The starting design is a 90-residue helical minibinder, and its target is a DUF306 domain-containing protein, possibly just one domain of it.

Target sequence: MNKTMLGLVVVPLILSGCVSPTTQMANNKFSEVQPSTPSVSGIWTISIGPSISTIKLDSDGNGILCDDTSGHVVFNKVKYANNMIYIENGMTLEVKLLNKDLLEARITLSASNSNMVYKADNDLKAASLKCAKEI

Starting binder: ERLRERIRELEREIEELFREFSREFPDEIPPEEFERIFRKVAKRLEDFLDAAFNDDDSDFDDDLDEDEVIDQAFYFFLNQFLTELKKAKQ

Predicted starting complex, target first:
């Protein structure tokens, strides 16, 4: 009867250990994230060099990240919770600013402290053609 | 000169990530597949950097901070690498 409850207690103790950001990404906790309502929902796009990245956040905190690099598309589900964006592949972004005009975020593991500033794109005019079809 | 040093720093960080992740996936992904994925995504990173810093594009000198491009290159590498690793686990 209590075996399931003992398992839950052990899980929190394991999580309290020192776990590197790389280990956290490899263990990919996306399925465990409970999404929450962001301060604003919408669509934002950033374009640098050959790559165009578009992210959509729904009002329930679920969303989509579509990266198009020279026509090669990478598509991931995302979840927003506690000023974080969790990506289906295990990557996490810290949200620094989120409003109707801008989404500013950085990789929680970055040698160069990547700080990405997405601009509102609710009309999908800045998104790549391939990503606009999928969003 | 300084751009080459920044790219070398990026390459070192990418190699360190390869080593760190290789320790996390040894039982889930065969080493040969892990290395193949790394080389594939590393090639995409090289193409990204070539496209961003190509001499035919004067926008580099006027519009973009090299640090911002390097940061975006790191993001795109990591996002693609993790996506390919997730596919390989399934």
């Amino acid at each position: 009867m209590n075996k399931t409850m003992l398992g839950l207690v052990v899980v929190p103790l394991i999580l309290s250990g020192c776990v590197s950001p790389t280990t956290q990404m490899a263990n990919n906790k996306f399925s465990e994230v409970q999404p929450s309502t962001p301060s604003v929902s919408g669509i934002w796009t950033i374009s640098i060099g050959p790559s165009i990245s578009t992210i959509k956040l729904d009002s329930d905190g679920n969303g989509i990240l579509c990266d198009d690099t020279s026509g090669h598309v990478v598509f991931n589900k995302v979840k927003y919770a506690n000023n974080m964006i969790y990506i289906e592949n295990g990557m996490t972004l810290e949200v620094k600013l989120l409003n109707k005009d801008l989404l500013e975020a950085r990789i929680t593991l970055s040698a160069s402290n990547s700080n990405m500033v997405y601009k509102a794109d609710n009309d999908l005019k800045a998104a790549s053609l391939k990503c606009a079809k999928e969003i | 000169e300084r751009l080459r040093e920044r790219i070398r720093e990026l390459e070192r960080e990418i190699e360190e990530l390869f080593r760190e992740f290789s320790r996390e996936f040894p039982d889930e992904i065969p080493p040969e597949e892990f290395e193949r994925i790394f080389r594939k995504v590393a090639k995409r990173l090289e193409d990204f950097l070539d496209a961003a810093f190509n001499d035919d594009d004067s926008d580099f000198d006027d519009d973009l901070d090299e640090d911002e491009v390097i940061d975006q290159a790191f993001y795109f590498f990591l996002n693609q690498f993790l996506t390919e690793l997730k596919k390989a686990k399934q």

The binder's first helix lies against a short target helix spanning T22 to A26, and its second meets target P50, S51 and H72. Its third runs across the target's strands, touching nonpolar I48, M91, I107 and M116 and polar D67, N76 and N89.

All structures here are models, so every effect on binding is a prediction rather than a measurement. Each variant is compared with the template, the best design so far. Substitutions are always in the binder, and target residues are labelled as such.

## Variant 1: position 17

Q: What does L to E at position 17, in the first helix, do?

A: Predicted affinity is lower. L17 only grazes target T22 and L109. E17 hydrogen-bonds to target S20, but the binder shifts, and its E20 and E24 lose their hydrogen bonds to target T22 and T23. The new bond apparently does not repay that disruption.

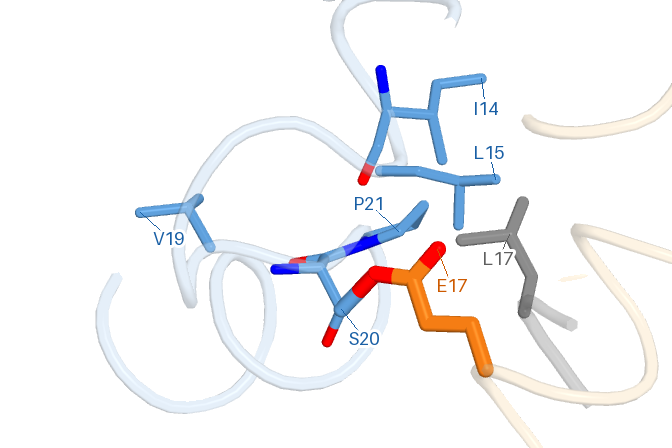
L to E at position 17 near target V19, S20 and P21, with the old binder overlaid on the new pose, the old side chain gray, the new one orange and target residues blue. Only one of the repeated predictions is pictured each time, with dashes for its possible hydrogen bonds; the text goes by what most predictions agree on, which may be fewer bonds.

## Variant 2: positions 64 and 74

Q: How does L to A at position 64 fare with F to N at position 74?

A: The variant ranks worse. Loop position 64 has no lasting target contact either way. In the third helix, F74 rests against target I107 and S110, while N74 loses both. A small polar amide probably suits this spot poorly, though the loop substitution may contribute.

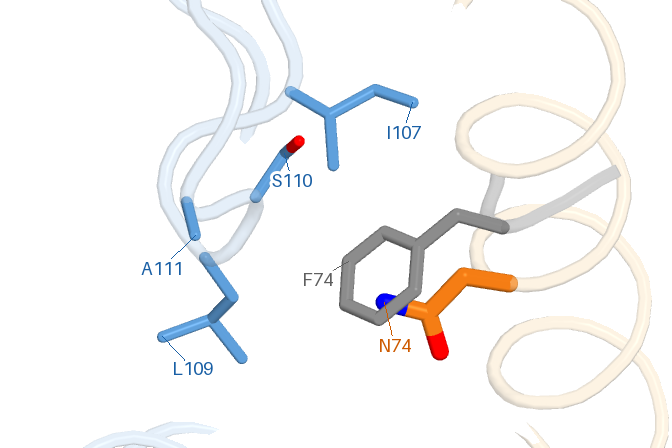
F to N at position 74, beside target I107, L109 and S110.

## Variant 3: position 82

Q: What follows from L to S at position 82, in the third helix?

A: Predicted affinity is far lower. L82 nestles among target M25, N89 and M91, whereas S82 reaches only N89. The pose shifts, and binder F21 and E24 leave target A26. Leucine's nonpolar bulk seems to tie the target's helix and strand surfaces together.

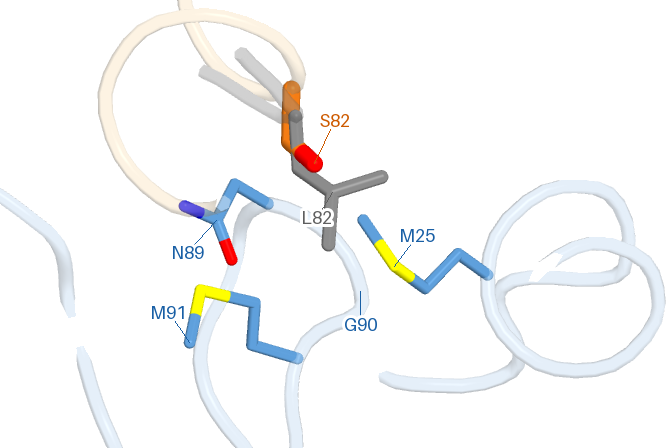
L to S at position 82, among target M25, N89 and M91.

## Variant 4: position 74

Q: What about F to L at position 74?

A: This variant outperforms the template in silico and replaces it. L74 keeps the contact with target I107 but gives up S110, and binder F48 and L78 also shed contacts. These losses do not explain the gain, but with the asparagine result it suggests that nonpolar character matters here more than a ring.

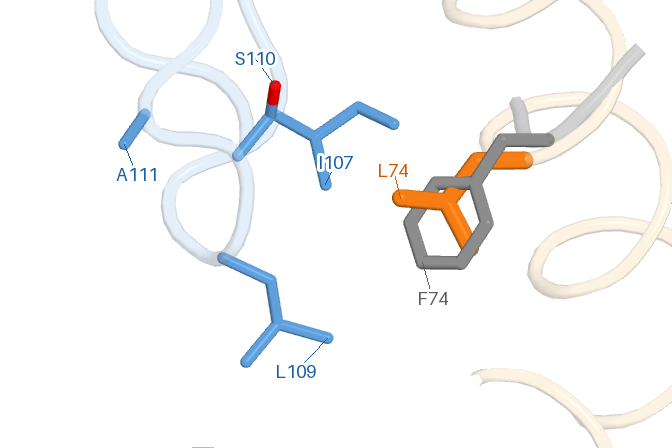
F to L at position 74, beside target I107, L109 and S110.

## Variant 5: positions 28 and 76

Q: What comes of E to Q at position 28 with F to Y at position 76?

A: Predicted affinity is higher, and both substitutions are carried forward. Loop position 28 stays off the target, and Y76 touches target T69 as F76 did. Elsewhere, binder F48 regains target S51, V69 meets target I48, and D71 hydrogen-bonds to the backbone of target N115, while binder R44 leaves target H72. Neither substitution can be credited alone.

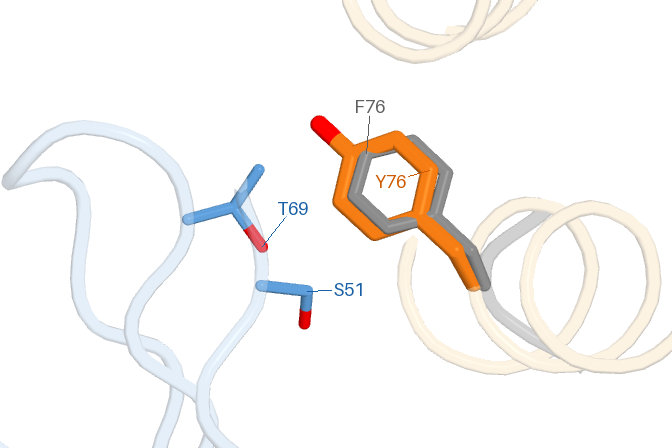
F to Y at position 76, near target S51 and T69.

## Variant 6: position 12

Q: What is the effect of R to E at position 12, in the first helix?

A: The ranking is about the same, so the template stays. Neither residue holds a contact with the target, which likely explains why reversing the charge matters so little.

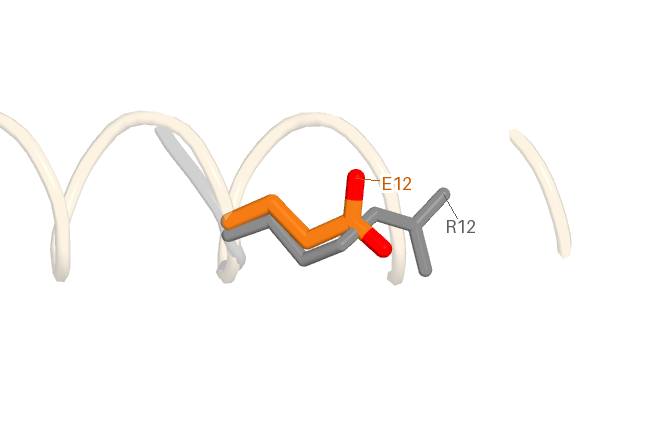
R to E at position 12, with no target residue near enough to draw.

## Variant 7: positions 21 and 78

Q: How does F to S at position 21 fare with L to M at position 78?

A: The variant ranks far worse. F21 covers target T22, M25 and A26, but S21 keeps only T22. M78 retains leucine's contact with target L109 and loses M91. The binder shifts, and its E20 lets go of target T22. Thinner nonpolar packing is a plausible cause, and either substitution could be responsible.

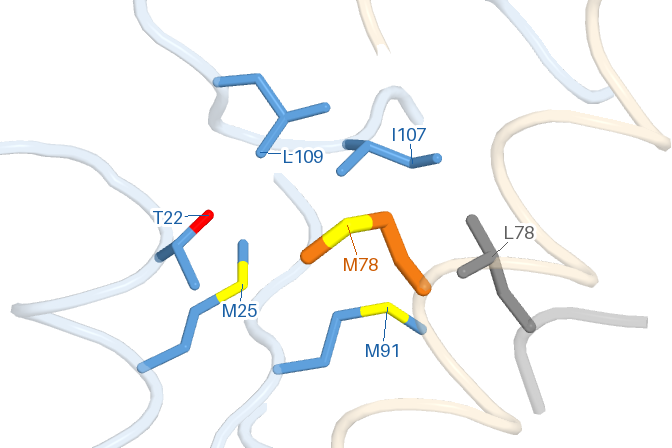
L to M at position 78, near target M25, M91, I107 and L109.

## Variant 8: positions 24 and 75

Q: What happens with E to D at position 24 and Y to W at position 75?

A: Predicted affinity is much lower. D24 keeps its hydrogen bond to target T23 and adds T22. W75 retains tyrosine's bond to target D67 and extends to target I87 and L93. Yet binder F21, F48 and D71 lose contacts with target A26, S51 and N115, respectively. The larger ring or the shorter acid may pull the helices out of place.

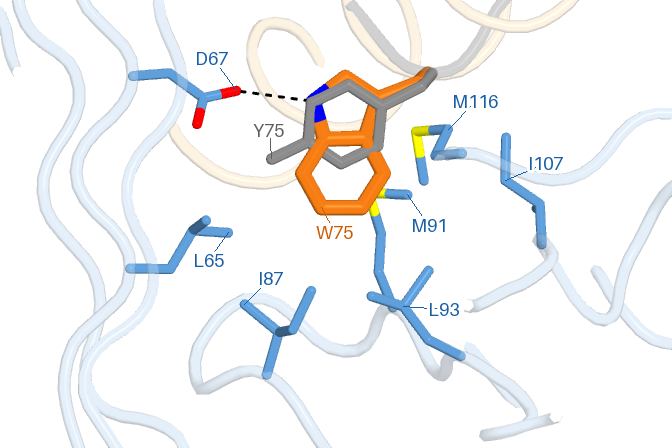
Y to W at position 75, among target L65, D67, I87, M91, L93, I107 and M116.

## Variant 9: positions 48 and 52

Q: What do F to W at position 48 and A to L at position 52, both in the second helix, do?

A: Together they underperform in silico. F48 lies against target P50 and S51; W48 spreads over target I48 to P50 and hydrogen-bonds to S51. Position 52 stays marginal. Binder D71 trades target N115 for nearby serines, while binder V69 and L78 lose target I48 and M91. The added bulk may unsettle the third helix.

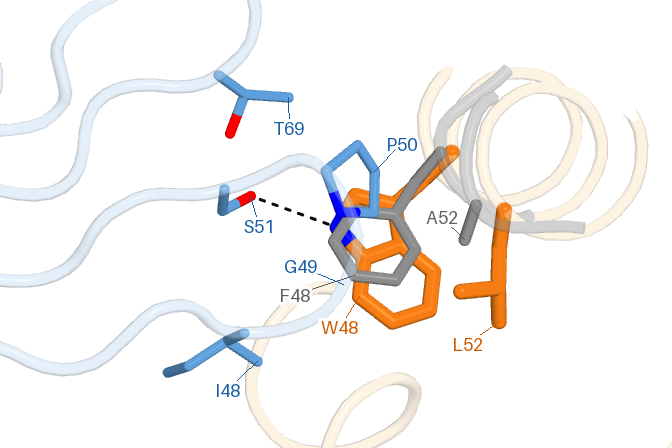
F to W at position 48 and A to L at position 52, near target I48, G49, P50 and S51.

## Variant 10: positions 55 and 75

Q: What results from D to Q at position 55 with Y to F at position 75?

A: The variant ranks better and becomes the template. Position 55 makes no stable target contact. F75 keeps target L65, M91 and M116, exchanges I107 for L93, and lacks the hydroxyl that bonded to target D67. Binder N79 also releases D67, while F48 gains target T69. A plain ring may suit this nonpolar pocket, since burying polar groups costs their bonds to water, but Q55 could share the credit.

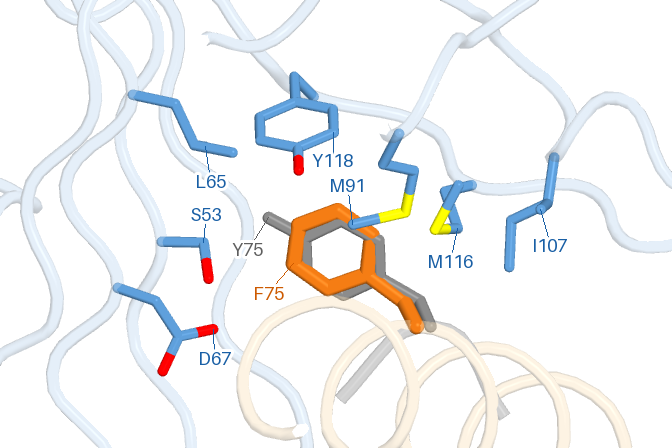
Y to F at position 75, near target L65, D67, M91, I107 and M116.

## Variant 11: positions 75 and 76

Q: How does F to Y at position 75 fare with Y to W at position 76?

A: Predicted affinity is lower. Y75 now hydrogen-bonds to target Y118 and leaves L65, while W76 adds a bond to target T69. Binder R44 regains target H72, but F48 loses target S51 and T69. The result fits a preference for phenylalanine at 75, although crowding by W76 could also explain it.

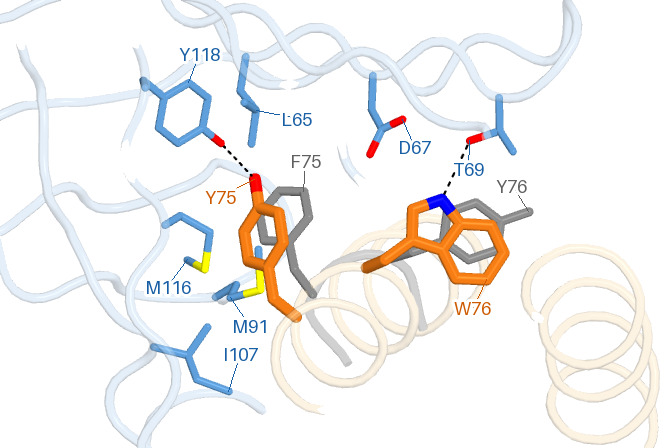
F to Y at position 75 and Y to W at position 76, near target L65, T69, M91 and Y118.

## Variant 12: positions 24 and 80

Q: What comes of E to A at position 24 with Q to R at position 80?

A: Predicted affinity is essentially unchanged, and the template stays. A24 loses the hydrogen bond to target T23. Where Q80 only brushes target H72 and V74, R80 leans on both and forms a salt bridge with target D67. The effects may cancel, or both may be small.

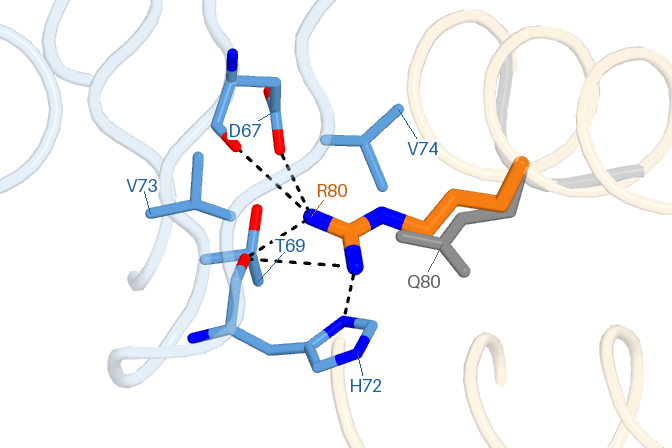
Q to R at position 80, near target D67, H72 and V74.

## Variant 13: positions 42 and 72

Q: What do A to K at position 42 and Q to I at position 72 do?

A: The pair ranks worse. Position 42 remains clear of the target. Q72 touches target I48 and hydrogen-bonds to S51; I72 keeps I48 and adds I46 and M116, but cannot make that bond. Binder D71 also loses target N115. Extra nonpolar contact may not make up for these polar links.

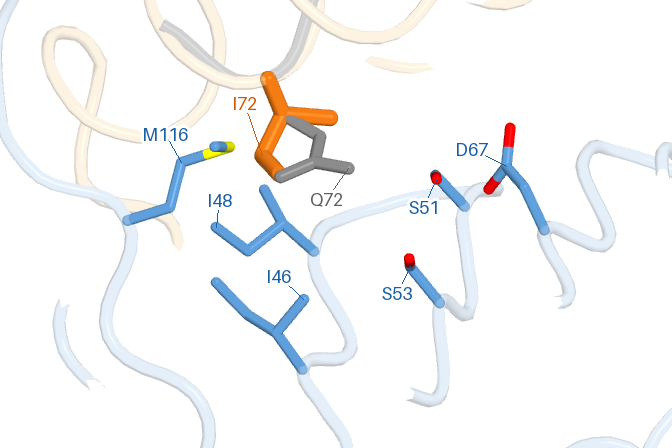
Q to I at position 72, near target I46, I48, S51 and M116.

## Variant 14: positions 51 and 68

Q: What about A to T at position 51 with E to I at position 68?

A: This variant underperforms in silico. T51 meets target P50 and I68 meets target I48, just as their predecessors do. Binder D71 moves its hydrogen bond from target N115 to S114, and F75 gains target I107. The contacts offer no clear explanation.

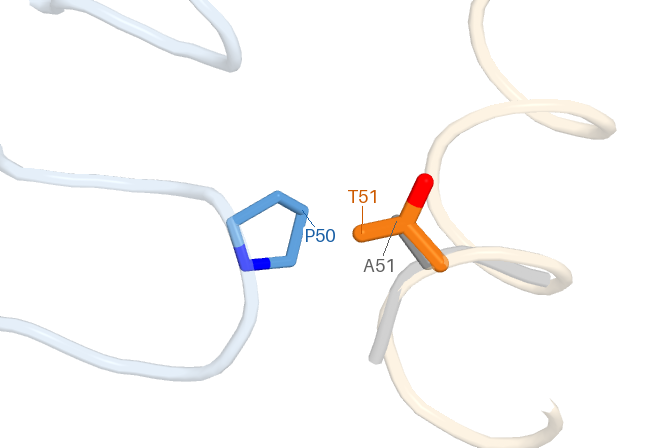
A to T at position 51, beside target P50.

## Variant 15: positions 58 and 72

Q: How does S to A at position 58 fare with Q to I at position 72?

A: Predicted affinity is far lower. Loop position 58 has no steady hold on the target. I72 again loses target S51, and binder D71 leaves target N115 for S112 and S114. The recurring decline casts suspicion on I72, though the contacts do not explain its greater size here.

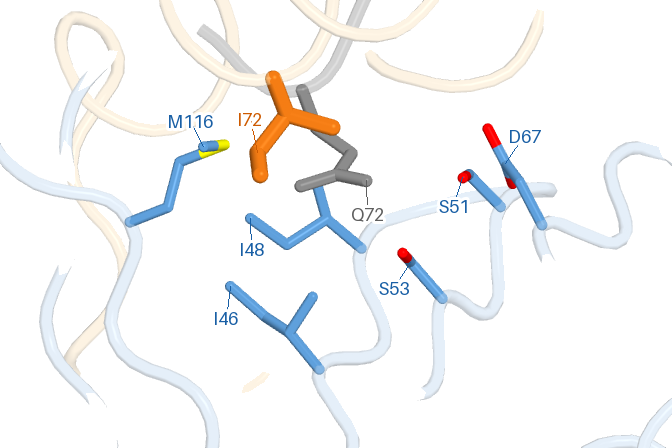
Q to I at position 72, with target I46, I48, S51 and M116.

## Variant 16: positions 24 and 83

Q: What follows from E to S at position 24 with T to R at position 83?

A: The variant ranks worse. S24 hydrogen-bonds to target T22 and T23 but loses A26. R83 keeps target V74 but lacks threonine's bonds to target N76 and N89, and binder N79 loses its backbone bond with N89. Binder E13 gains target S110 and A111. Disrupting the asparagine network is a plausible cause, though position 24 may contribute.

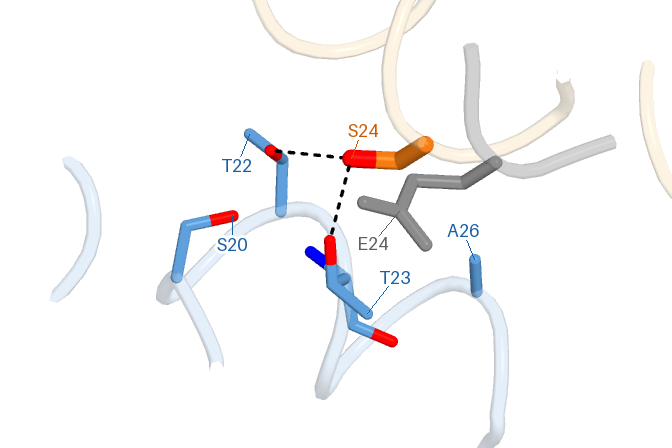
E to S at position 24, near target T22, T23 and A26.

## Variant 17: positions 51 and 80

Q: What results from A to T at position 51 with Q to R at position 80?

A: The ranking is about level, so neither is kept. T51 still touches target P50, and R80 again forms its salt bridge with target D67. That bridge seems to add little, perhaps because water competes for the charges. The tolerance of T51 here also hints that I68 caused the decline in variant 14.

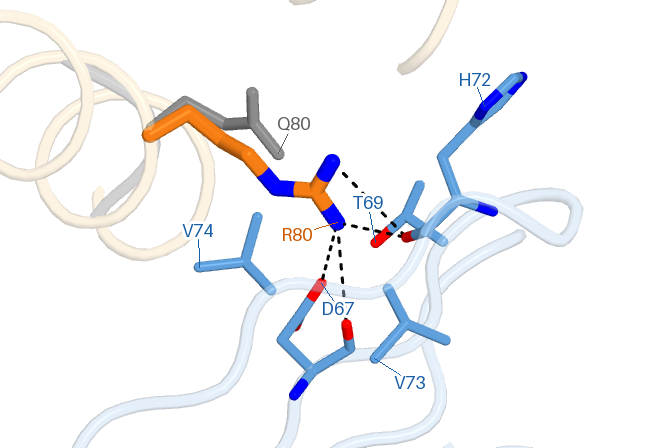
Q to R at position 80, with target D67, H72 and V74.

## Variant 18: positions 24 and 71

Q: What happens with E to A at position 24 and D to A at position 71?

A: Predicted affinity is lower. A24 touches target T23 without a hydrogen bond, and A71 keeps target S114 but cannot bond to the N115 backbone. Binder F21 also loses target A26. Since A24 is tolerated alongside R80, losing the aspartate is the likelier cause, though it is not isolated.

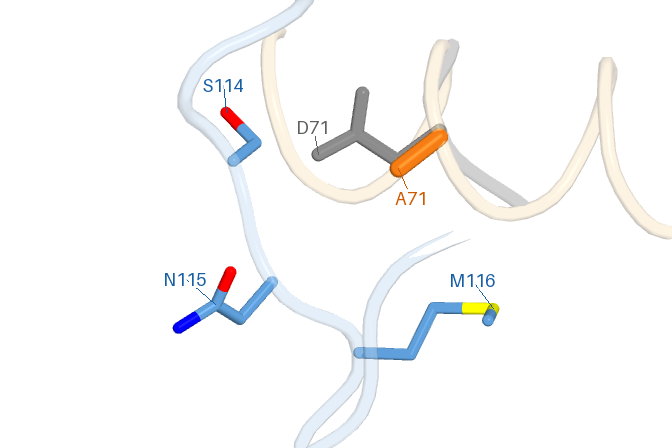
D to A at position 71, near target S114, N115 and M116.

## Variant 19: positions 80 and 82

Q: What do Q to I at position 80 and L to T at position 82 do?

A: They underperform in silico. I80 only skims target V74. T82 keeps target M25, N89 and M91 and adds a hydrogen bond to N89, but binder L17 and F21 lose target L109 and A26. As with serine, a smaller polar residue at 82 may support the first helix poorly, though I80 could play a part.

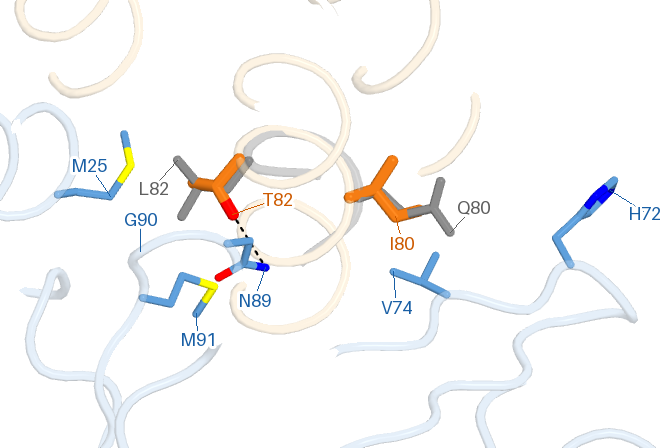
Q to I at position 80 and L to T at position 82, near target M25, V74, N89 and M91.

## What the predictions favor

The best design is variant 10, which ranks far better than the start and has a confidently predicted interface. It carries E to Q at position 28, D to Q at position 55, F to L at position 74, Y to F at position 75 and F to Y at position 76.

Final binder: ERLRERIRELEREIEELFREFSREFPDQIPPEEFERIFRKVAKRLEDFLDAAFNQDDSDFDDDLDEDEVIDQALFYFLNQFLTELKKAKQ

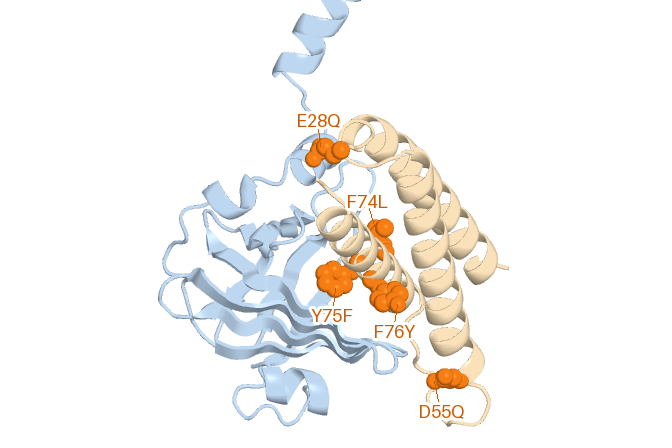
The final complex, with the target pale blue, the binder pale orange and side chains that differ from the start as orange spheres.

The predictions favor a nonpolar core on the binder's third helix: L74 against target I107, F75 among target L65, M91, L93 and M116, L78 beside target M91 and L109, and L82 between target M25 and M91. Binder F21 covers the target's short helix, while F48 and Y76 flank target T69. Single substitutions directly support leucine at 17, 74 and 82; the other preferences are inferred from pairs.

Around that core, the models favor polar side chains with specific partners: binder D71 with the target N115 backbone, Q72 with target S51, and N79 and T83 with target N89. They disfavor small polar residues in the core, glutamate at 17, isoleucine at 72 and, tentatively, tryptophan at 48, 75 or 76. An extra hydrogen bond or salt bridge does not reliably raise predicted affinity, especially when neighboring contacts are lost.